# Tuning a minibinder against an Azospirillum discoidin domain-containing protein

Target sequence, possibly one domain of the full protein: MLGFDEMMMGASMTTDAQYWRLFFSGAPYEGASGYVELFEVEFFTTADASGANENSSIYAITASSAYSGFPASNAIDGNTSTTWSTADNSASNSWIAVDFNTLIGSPTRTIRAVAIYPKTTRISPTTYLEASTDNATWLRVATLSPASTQVRQVFTNLQ

Starting binder, 94 residues: MSEKEAQILFTLIKTAQLLAKDAEKLGLKLSIEVKKEEPYEIIIEFNEEPEEEALEEFIKIVKEYMKKMKELFPDFKGSIIVKIKGEVYEKIEQ

Predicted complex (target, then binder):
Amino acid sequence: MLGFDEMMMGASMTTDAQYWRLFFSGAPYEGASGYVELFEVEFFTTADASGANENSSIYAITASSAYSGFPASNAIDGNTSTTWSTADNSASNSWIAVDFNTLIGSPTRTIRAVAIYPKTTRISPTTYLEASTDNATWLRVATLSPASTQVRQVFTNLQ
Amino acid sequence: MSEKEAQILFTLIKTAQLLAKDAEKLGLKLSIEVKKEEPYEIIIEFNEEPEEEALEEFIKIVKEYMKKMKELFPDFKGSIIVKIKGEVYEKIEQ
């Protein structure tokens, strides 16, 4: 697929794709035996994360693993009392991925900002925003540096 | 509920919501019900005879969503059932 390379020839270096994920590189702050655990993840097409997020347009959500009772869908339900959590010993190089699909509308999004709301310190210090056209081969769009704090963290101007 | 079941259920509910929106855009009036246990069902009912061309386009859309469900969840066991005035018009199965 030449779309990403071709897009750089005469246009802004922005990526538009149907599939997006957060890839939690290496181990979380609490160590390889810990967890990535998120109250919410929000995807924005605005660069400053203004306006509504795109979460209502998510058709499917999957993750590298999930602890029983803490499914990936908890991260996009708008409920900060529920979380997605990786399973035991599964936090290293973990991920959560979304599929934007509106068969009558555009199935793609240009994601320019994200918000991440981790529980406690359960986040990876190096996190990638990645895009895909096939949900299998991933292009790194941005590198994020989440803090080990239980607050909603907004990452802007990612592309 | 297992993670796979949670993923299927999330997408099943989204599919039903999107089908309702797609029907509205085509000028179709329907009711929709989701069976949230295996074998899963989305039951779509037209209480009055729908316009033929809009219905044909809608059935194509239903088939595209089922194709997407099969691609995402190859082991998915379910169907989308379209009824007109209480009678099954089309049944699309996994």

The site on this discoidin domain-containing protein comprised a stretch of strand (Y59 to A63), the nearby S56, I58, A66, P71, A72, S73 and I76, and a neighboring patch running from D99 to I104. The binder's first helix lay across the strand, and its second helix faced Y59 and the D99 patch. All structures and binding outcomes here were predicted by computer, and none was measured.

Each mutant was built from, and compared with, the best design so far, called the current lead. Swaps always refer to binder residues.

## Mutant 1: E49M, Y65R, L72V

In the binder's second helix, Y65 packed against target Y59 and L103, and L72 against Y59. E49 sat in a loop without lasting target contact.

Predicted binding was stronger, and this mutant became the current lead. R65 hydrogen-bonded to the backbone of target T102 and packed on I104, which the binder's I61 stopped touching. V72 still met Y59, and M49 stayed out of the interface. Arginine's long, flexible hydrogen-bond donor suits an exposed loop backbone and may have helped, although the swaps were not tested separately.

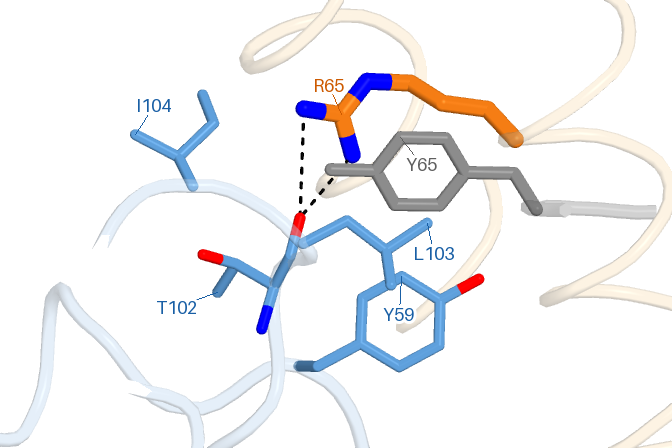
Y65R near target Y59, T102, L103 and I104, with the old side chain gray, the new one orange and target residues blue. Each close-up shows one of several predicted models, with close polar atoms joined by dashes; the text follows the consensus of the predictions, so the two can differ.

## Mutant 2: E3K, L18P, K68H

Binder E3 packed on target A66 and P71 and hydrogen-bonded to the A72 backbone. In the lead, L18 touched Y59 and T102, while K68 lay against Y59, N101 and L103 and formed a salt bridge with D99.

The result was a predicted loss. The binder adopted another pose, in which none of the new residues held a contact. Charge reversal at position 3, a helix-disrupting proline at 18 and a shorter, mostly neutral histidine at 68 could each have contributed.

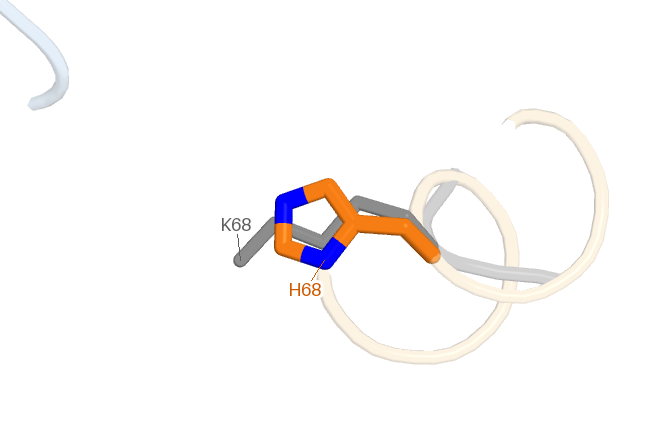
K68H, with the old binder overlaid on the new pose and no target residue near enough to draw.

## Mutant 3: F10W, L18I, V72D

F10, in the binder's first helix, nestled among target I58, Y59, A60, I61, S73 and I76. L18 touched Y59 and T102, and V72 touched Y59.

Predicted binding weakened, and the pose changed. W10 now lay on F4, M8, M9 and M13 near the target's N-terminus, while I18 and D72 had no stable partners. Tryptophan may have been too large for the original pocket, and aspartate is a poor match for an aromatic face.

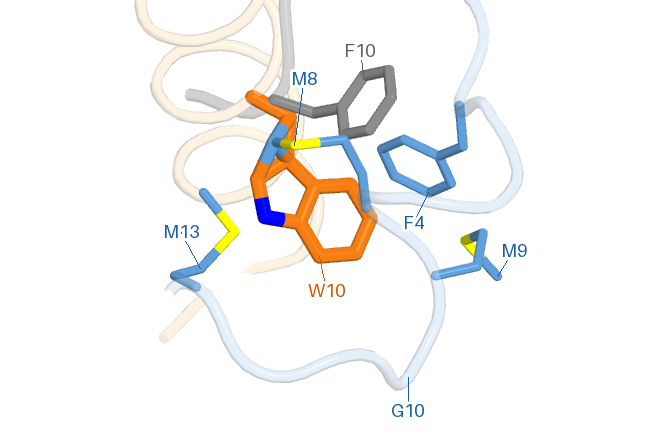
F10W beside target F4, M8, M9, G10 and M13, with the old binder overlaid on the new pose.

## Mutant 4: K14F, M69V, V72L

Binder K14 hydrogen-bonded to the backbone of target S56 and rested on Y59. M69 only grazed Y59, whereas V72 packed against it.

Predicted binding was essentially unchanged, and the lead was retained. The pose differed, however: F14 touched target M7, and V69 and L72 made no lasting contact. A similar outcome from another arrangement did not show that phenylalanine could replace lysine at the original site.

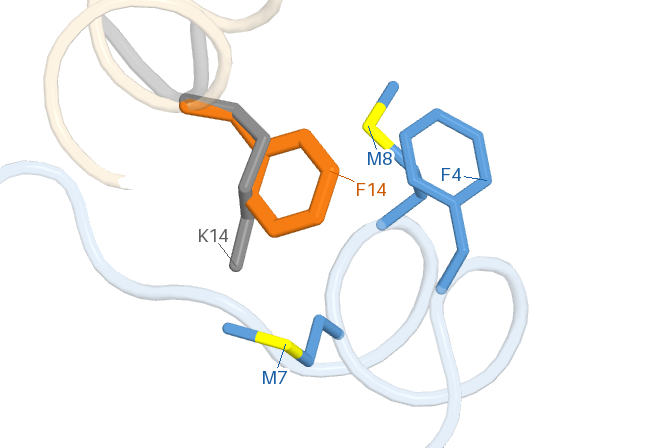
K14F near target F4, M7 and M8, with the old binder overlaid on the new pose.

## Mutant 5: A6I, T11S, L18H

All three positions lay in the binder's first helix. A6 touched target P71, T11 packed on Y59 and hydrogen-bonded to its backbone, and L18 met Y59 and T102.

A large predicted loss followed, and the binder could not be placed reliably. Serine kept threonine's hydroxyl but lacked its methyl group, and histidine was more polar than leucine, so poorer packing around Y59 was one possible cause.

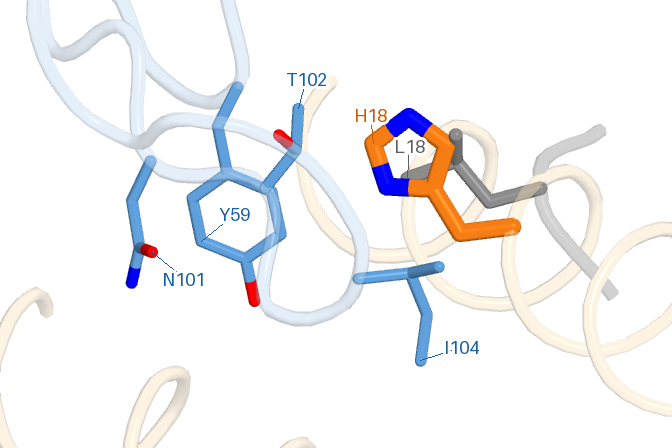
L18H with target Y59, N101, T102 and I104.

## Mutant 6: E3D, L18I, K68M

Binder E3 reached target A66, P71 and the A72 backbone. L18 spanned Y59 and T102, and K68 paired with D99 while packing on Y59, N101 and L103.

This mutant was predicted to bind more weakly. D3 kept only A66, and I18 only Y59. M68 preserved lysine's packing but could not form the salt bridge, and binder R65 picked up L103. Even these conservative swaps gave up reach or charge, which probably accounted for the loss.

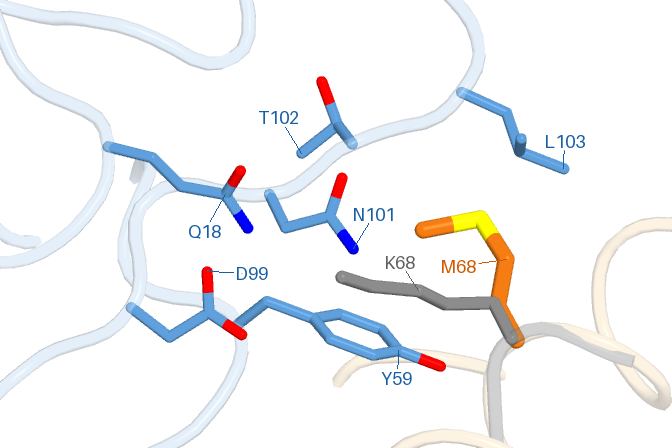
K68M among target Q18, Y59, D99, N101, T102 and L103.

## Mutant 7: Q7L, I42Y, R65Y

Binder Q7 rested on target T62, and R65 engaged the T102 backbone and I104. I42, in a binder strand, had no regular target contact.

Predicted binding fell sharply, leaving no trustworthy pose. The starting design had docked with tyrosine at 65, so that reversion alone seemed an unlikely explanation. Leucine may have suited the polar T62 poorly, or the bulky Y42 may have disturbed the binder's fold.

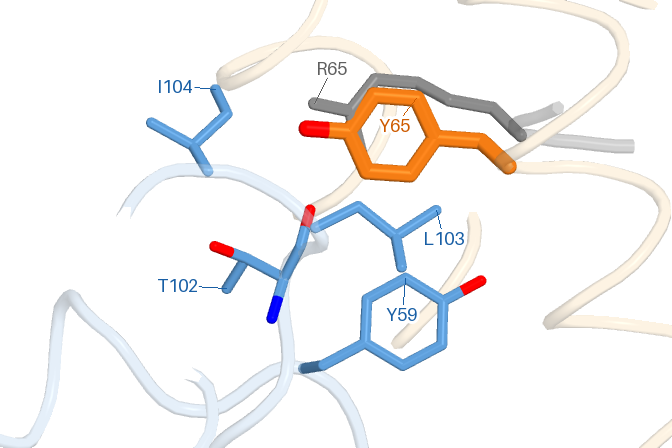
R65Y superposed on the lead's pose, with target Y59, T102, L103 and I104.

## Mutant 8: A6E, K36E, E93S

A6, early in the binder's first helix, packed against target P71. Neither K36, in a loop, nor E93, in the last strand, was steadily in touch with the target.

The predicted gain was large, and this mutant became the current lead. E6 still packed on P71, E36 and S93 remained outside the interface, and R65 shifted from target I104 to L103. These small contact changes did not explain the gain, and no single swap could be credited.

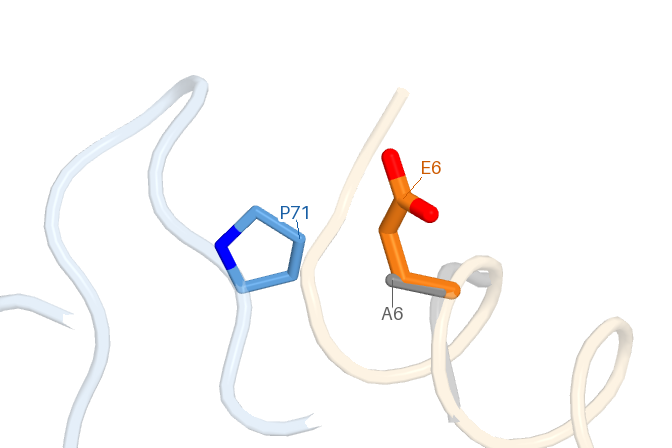
A6E next to target P71.

## Mutant 9: K68Y, M69F, V72Q

These swaps clustered in the binder's second helix. K68 formed the salt bridge to target D99 and packed on Y59, N101 and L103; M69 brushed Y59, and V72 packed on it.

Predicted binding was much weaker. Y68 hydrogen-bonded to target Q18 and D99 and kept Y59 and N101, but lost L103. F69 just brushed Y59, and Q72 made only glancing contacts with Y19, Y59, A60 and D99. The new hydrogen bonds apparently did not make up for the lost charge pair and nonpolar packing.

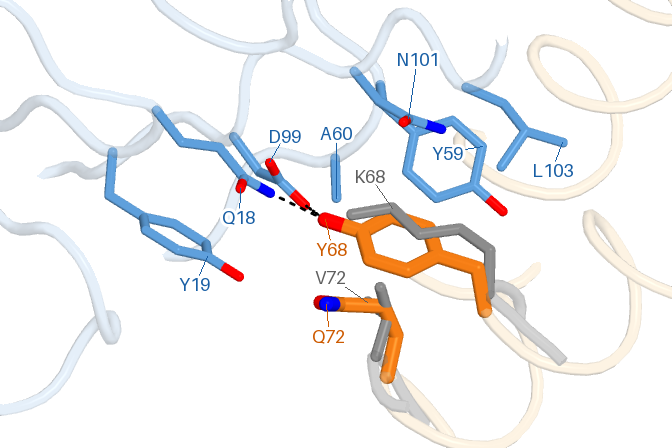
K68Y and V72Q among target Q18, Y19, Y59, A60, D99, N101 and L103.

## Mutant 10: E3Q, E6Q, V72I

Binder E3 contacted target A66, P71 and the A72 backbone, E6 lay on P71, and V72 lay on Y59.

The swaps produced a predicted loss. Q3 moved to S65 and A66, hydrogen-bonding to the backbone of A66 instead of A72. Q6 and I72 kept their predecessors' partners. Glutamate may have anchored this end of the helix better than its neutral amide, though the charge changes were not isolated.

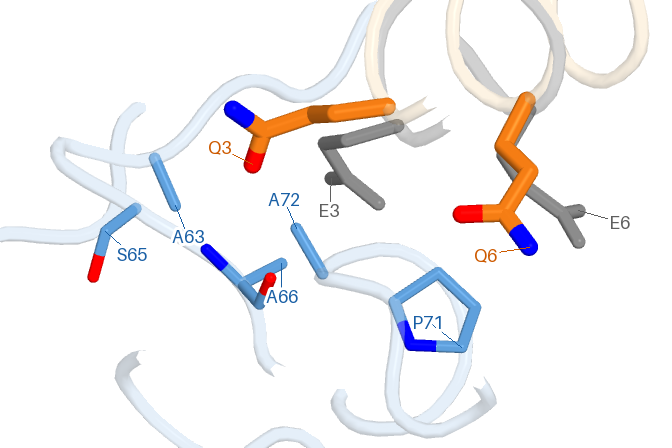
E3Q and E6Q near target A63, S65, A66, P71 and A72.

## Mutant 11: E3F, F10V, K14I

Along the binder's first helix, E3 hydrogen-bonded to the backbone of target A72 and K14 to that of S56. Between them, F10 filled the pocket bordered by I58, I61 and I76.

Predicted binding dropped steeply, and no dependable pose emerged. Neither new side chain at 3 or 14 could hydrogen-bond, and valine probably left much of the pocket empty.

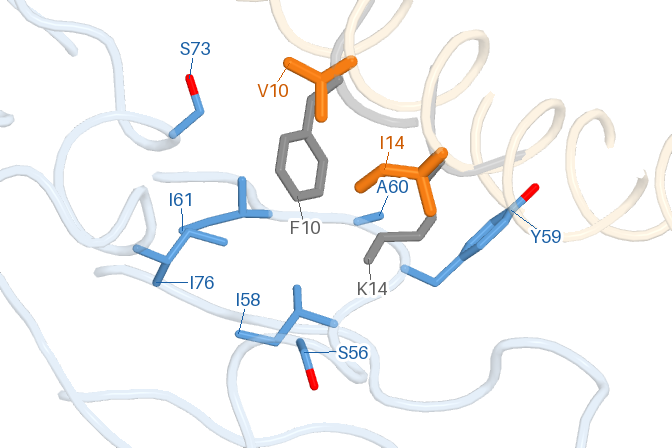
F10V and K14I superposed on the lead's pose, with target S56, I58, Y59, A60, I61, S73 and I76.

## Mutant 12: E6H, K14E, L18F

Binder E6 touched target P71, K14 engaged Y59 and the S56 backbone, and L18 packed on Y59 and T102.

The predicted loss was large, with the binder's position left uncertain. Glutamate could not donate a hydrogen bond as lysine had, and it added negative charge against an already acidic target. Phenylalanine may also have crowded Y59.

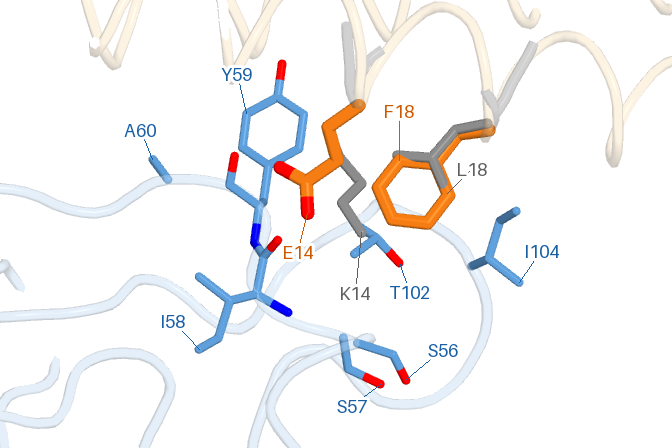
K14E and L18F superposed on the lead's pose, with target S56, S57, I58, Y59, A60, T102 and I104.

## Mutant 13: K14Q, R65V, M69I

Binder K14 and R65 hydrogen-bonded to the backbones of target S56 and T102 and packed on Y59 and L103, respectively. M69 skimmed Y59.

This mutant had far weaker predicted binding and no convincing placement. Two long, positive side chains were removed together, which may have loosened both helices' hold. Valine and isoleucine, which branch close to the backbone, might also have destabilized the second helix.

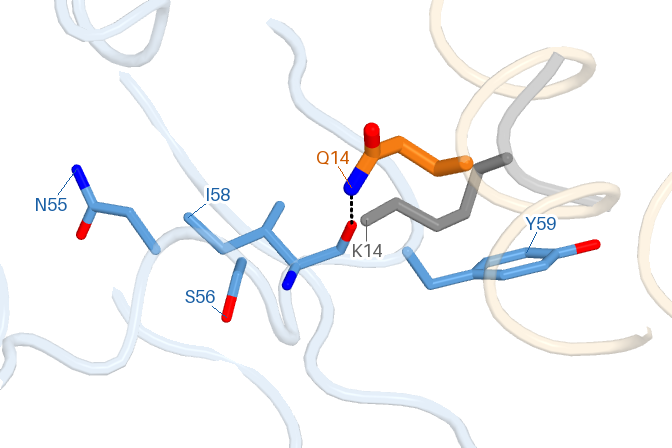
K14Q beside target N55, S56, I58 and Y59.

## Mutant 14: E6L, F10N, K14S

Binder E6 lay on target P71, F10 occupied the pocket beside the strand, and K14 stretched past Y59 to the S56 backbone.

A large predicted loss resulted, without a well-defined pose. Asparagine was small and polar for a largely nonpolar pocket, and serine was probably too short to reach S56.

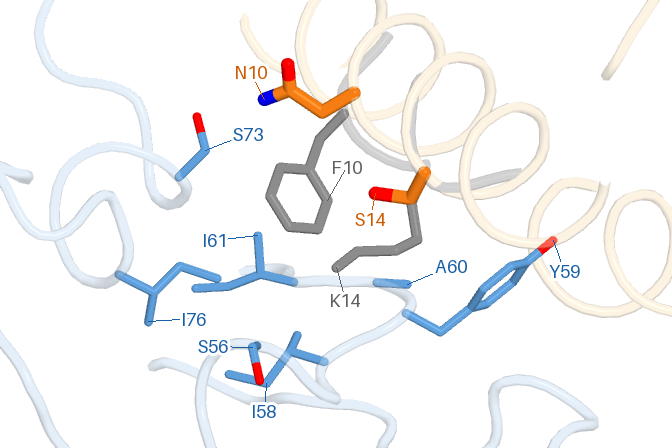
F10N and K14S superposed on the lead's pose, with target S56, I58, Y59, A60, I61, S73 and I76.

## Mutant 15: K21R, E64F, V72A

Binder K21, in the first helix, had no persistent target contact. In the second helix, E64 grazed target L103 and V72 packed on Y59.

Predicted binding was much weaker. F64 packed on I104 and R21 brushed T102 and L103, but the binder's A72 scarcely reached Y59. K68 also lost its D99 salt bridge, and both K68 and R65 lost L103. The bulky phenylalanine or the small alanine may have shifted the helix, displacing contacts of residues that had not been swapped.

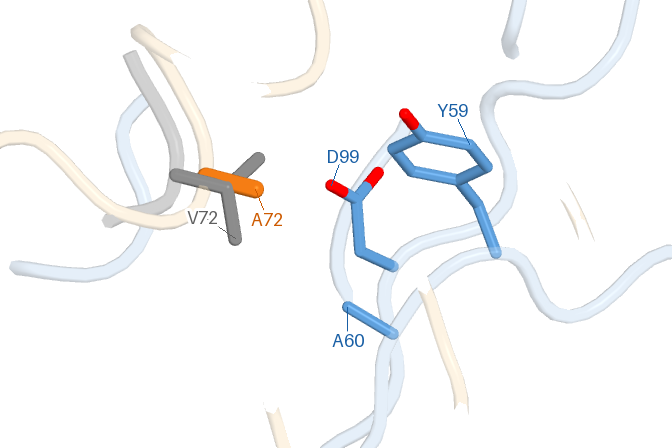
V72A near target Y59, A60 and D99.

## The resulting design

Mutant 8 was the best overall, carrying A6E, K36E, E49M, Y65R, L72V and E93S. Its interface was predicted with confidence, and its predicted binding was much stronger than the starting design's.

Final sequence: MSEKEEQILFTLIKTAQLLAKDAEKLGLKLSIEVKEEEPYEIIIEFNEMPEEEALEEFIKIVKERMKKMKEVFPDFKGSIIVKIKGEVYEKISQ

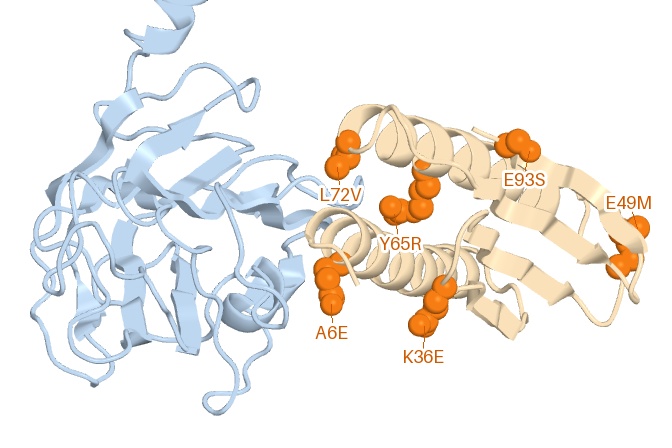
The final complex, with the target pale blue, the binder pale orange and side chains that differ from the start as orange spheres.

## What this target wants from a binder

Because swaps came in groups, these preferences are inferences. The predictions favored a phenylalanine at binder position 10, filling the pocket formed by target I58 to I61, S73 and I76. They also favored surrounding target Y59 with binder T11, K14, T15, L18 and a medium-sized nonpolar residue at 72, such as valine.

Around that core, the predictions favored side chains able to reach polar partners: binder E3 to the target's A72 backbone, K14 to the S56 backbone, R65 to the T102 backbone and K68 to D99. Binder E6 on P71 and Q7 on T62 completed the favored interface.

The predictions argued against resizing the aromatic at 10, shortening or neutralizing E3, removing the charge at 68, replacing L18, or making position 72 polar or very small. New contacts did not ensure a predicted gain when they came at the expense of this arrangement.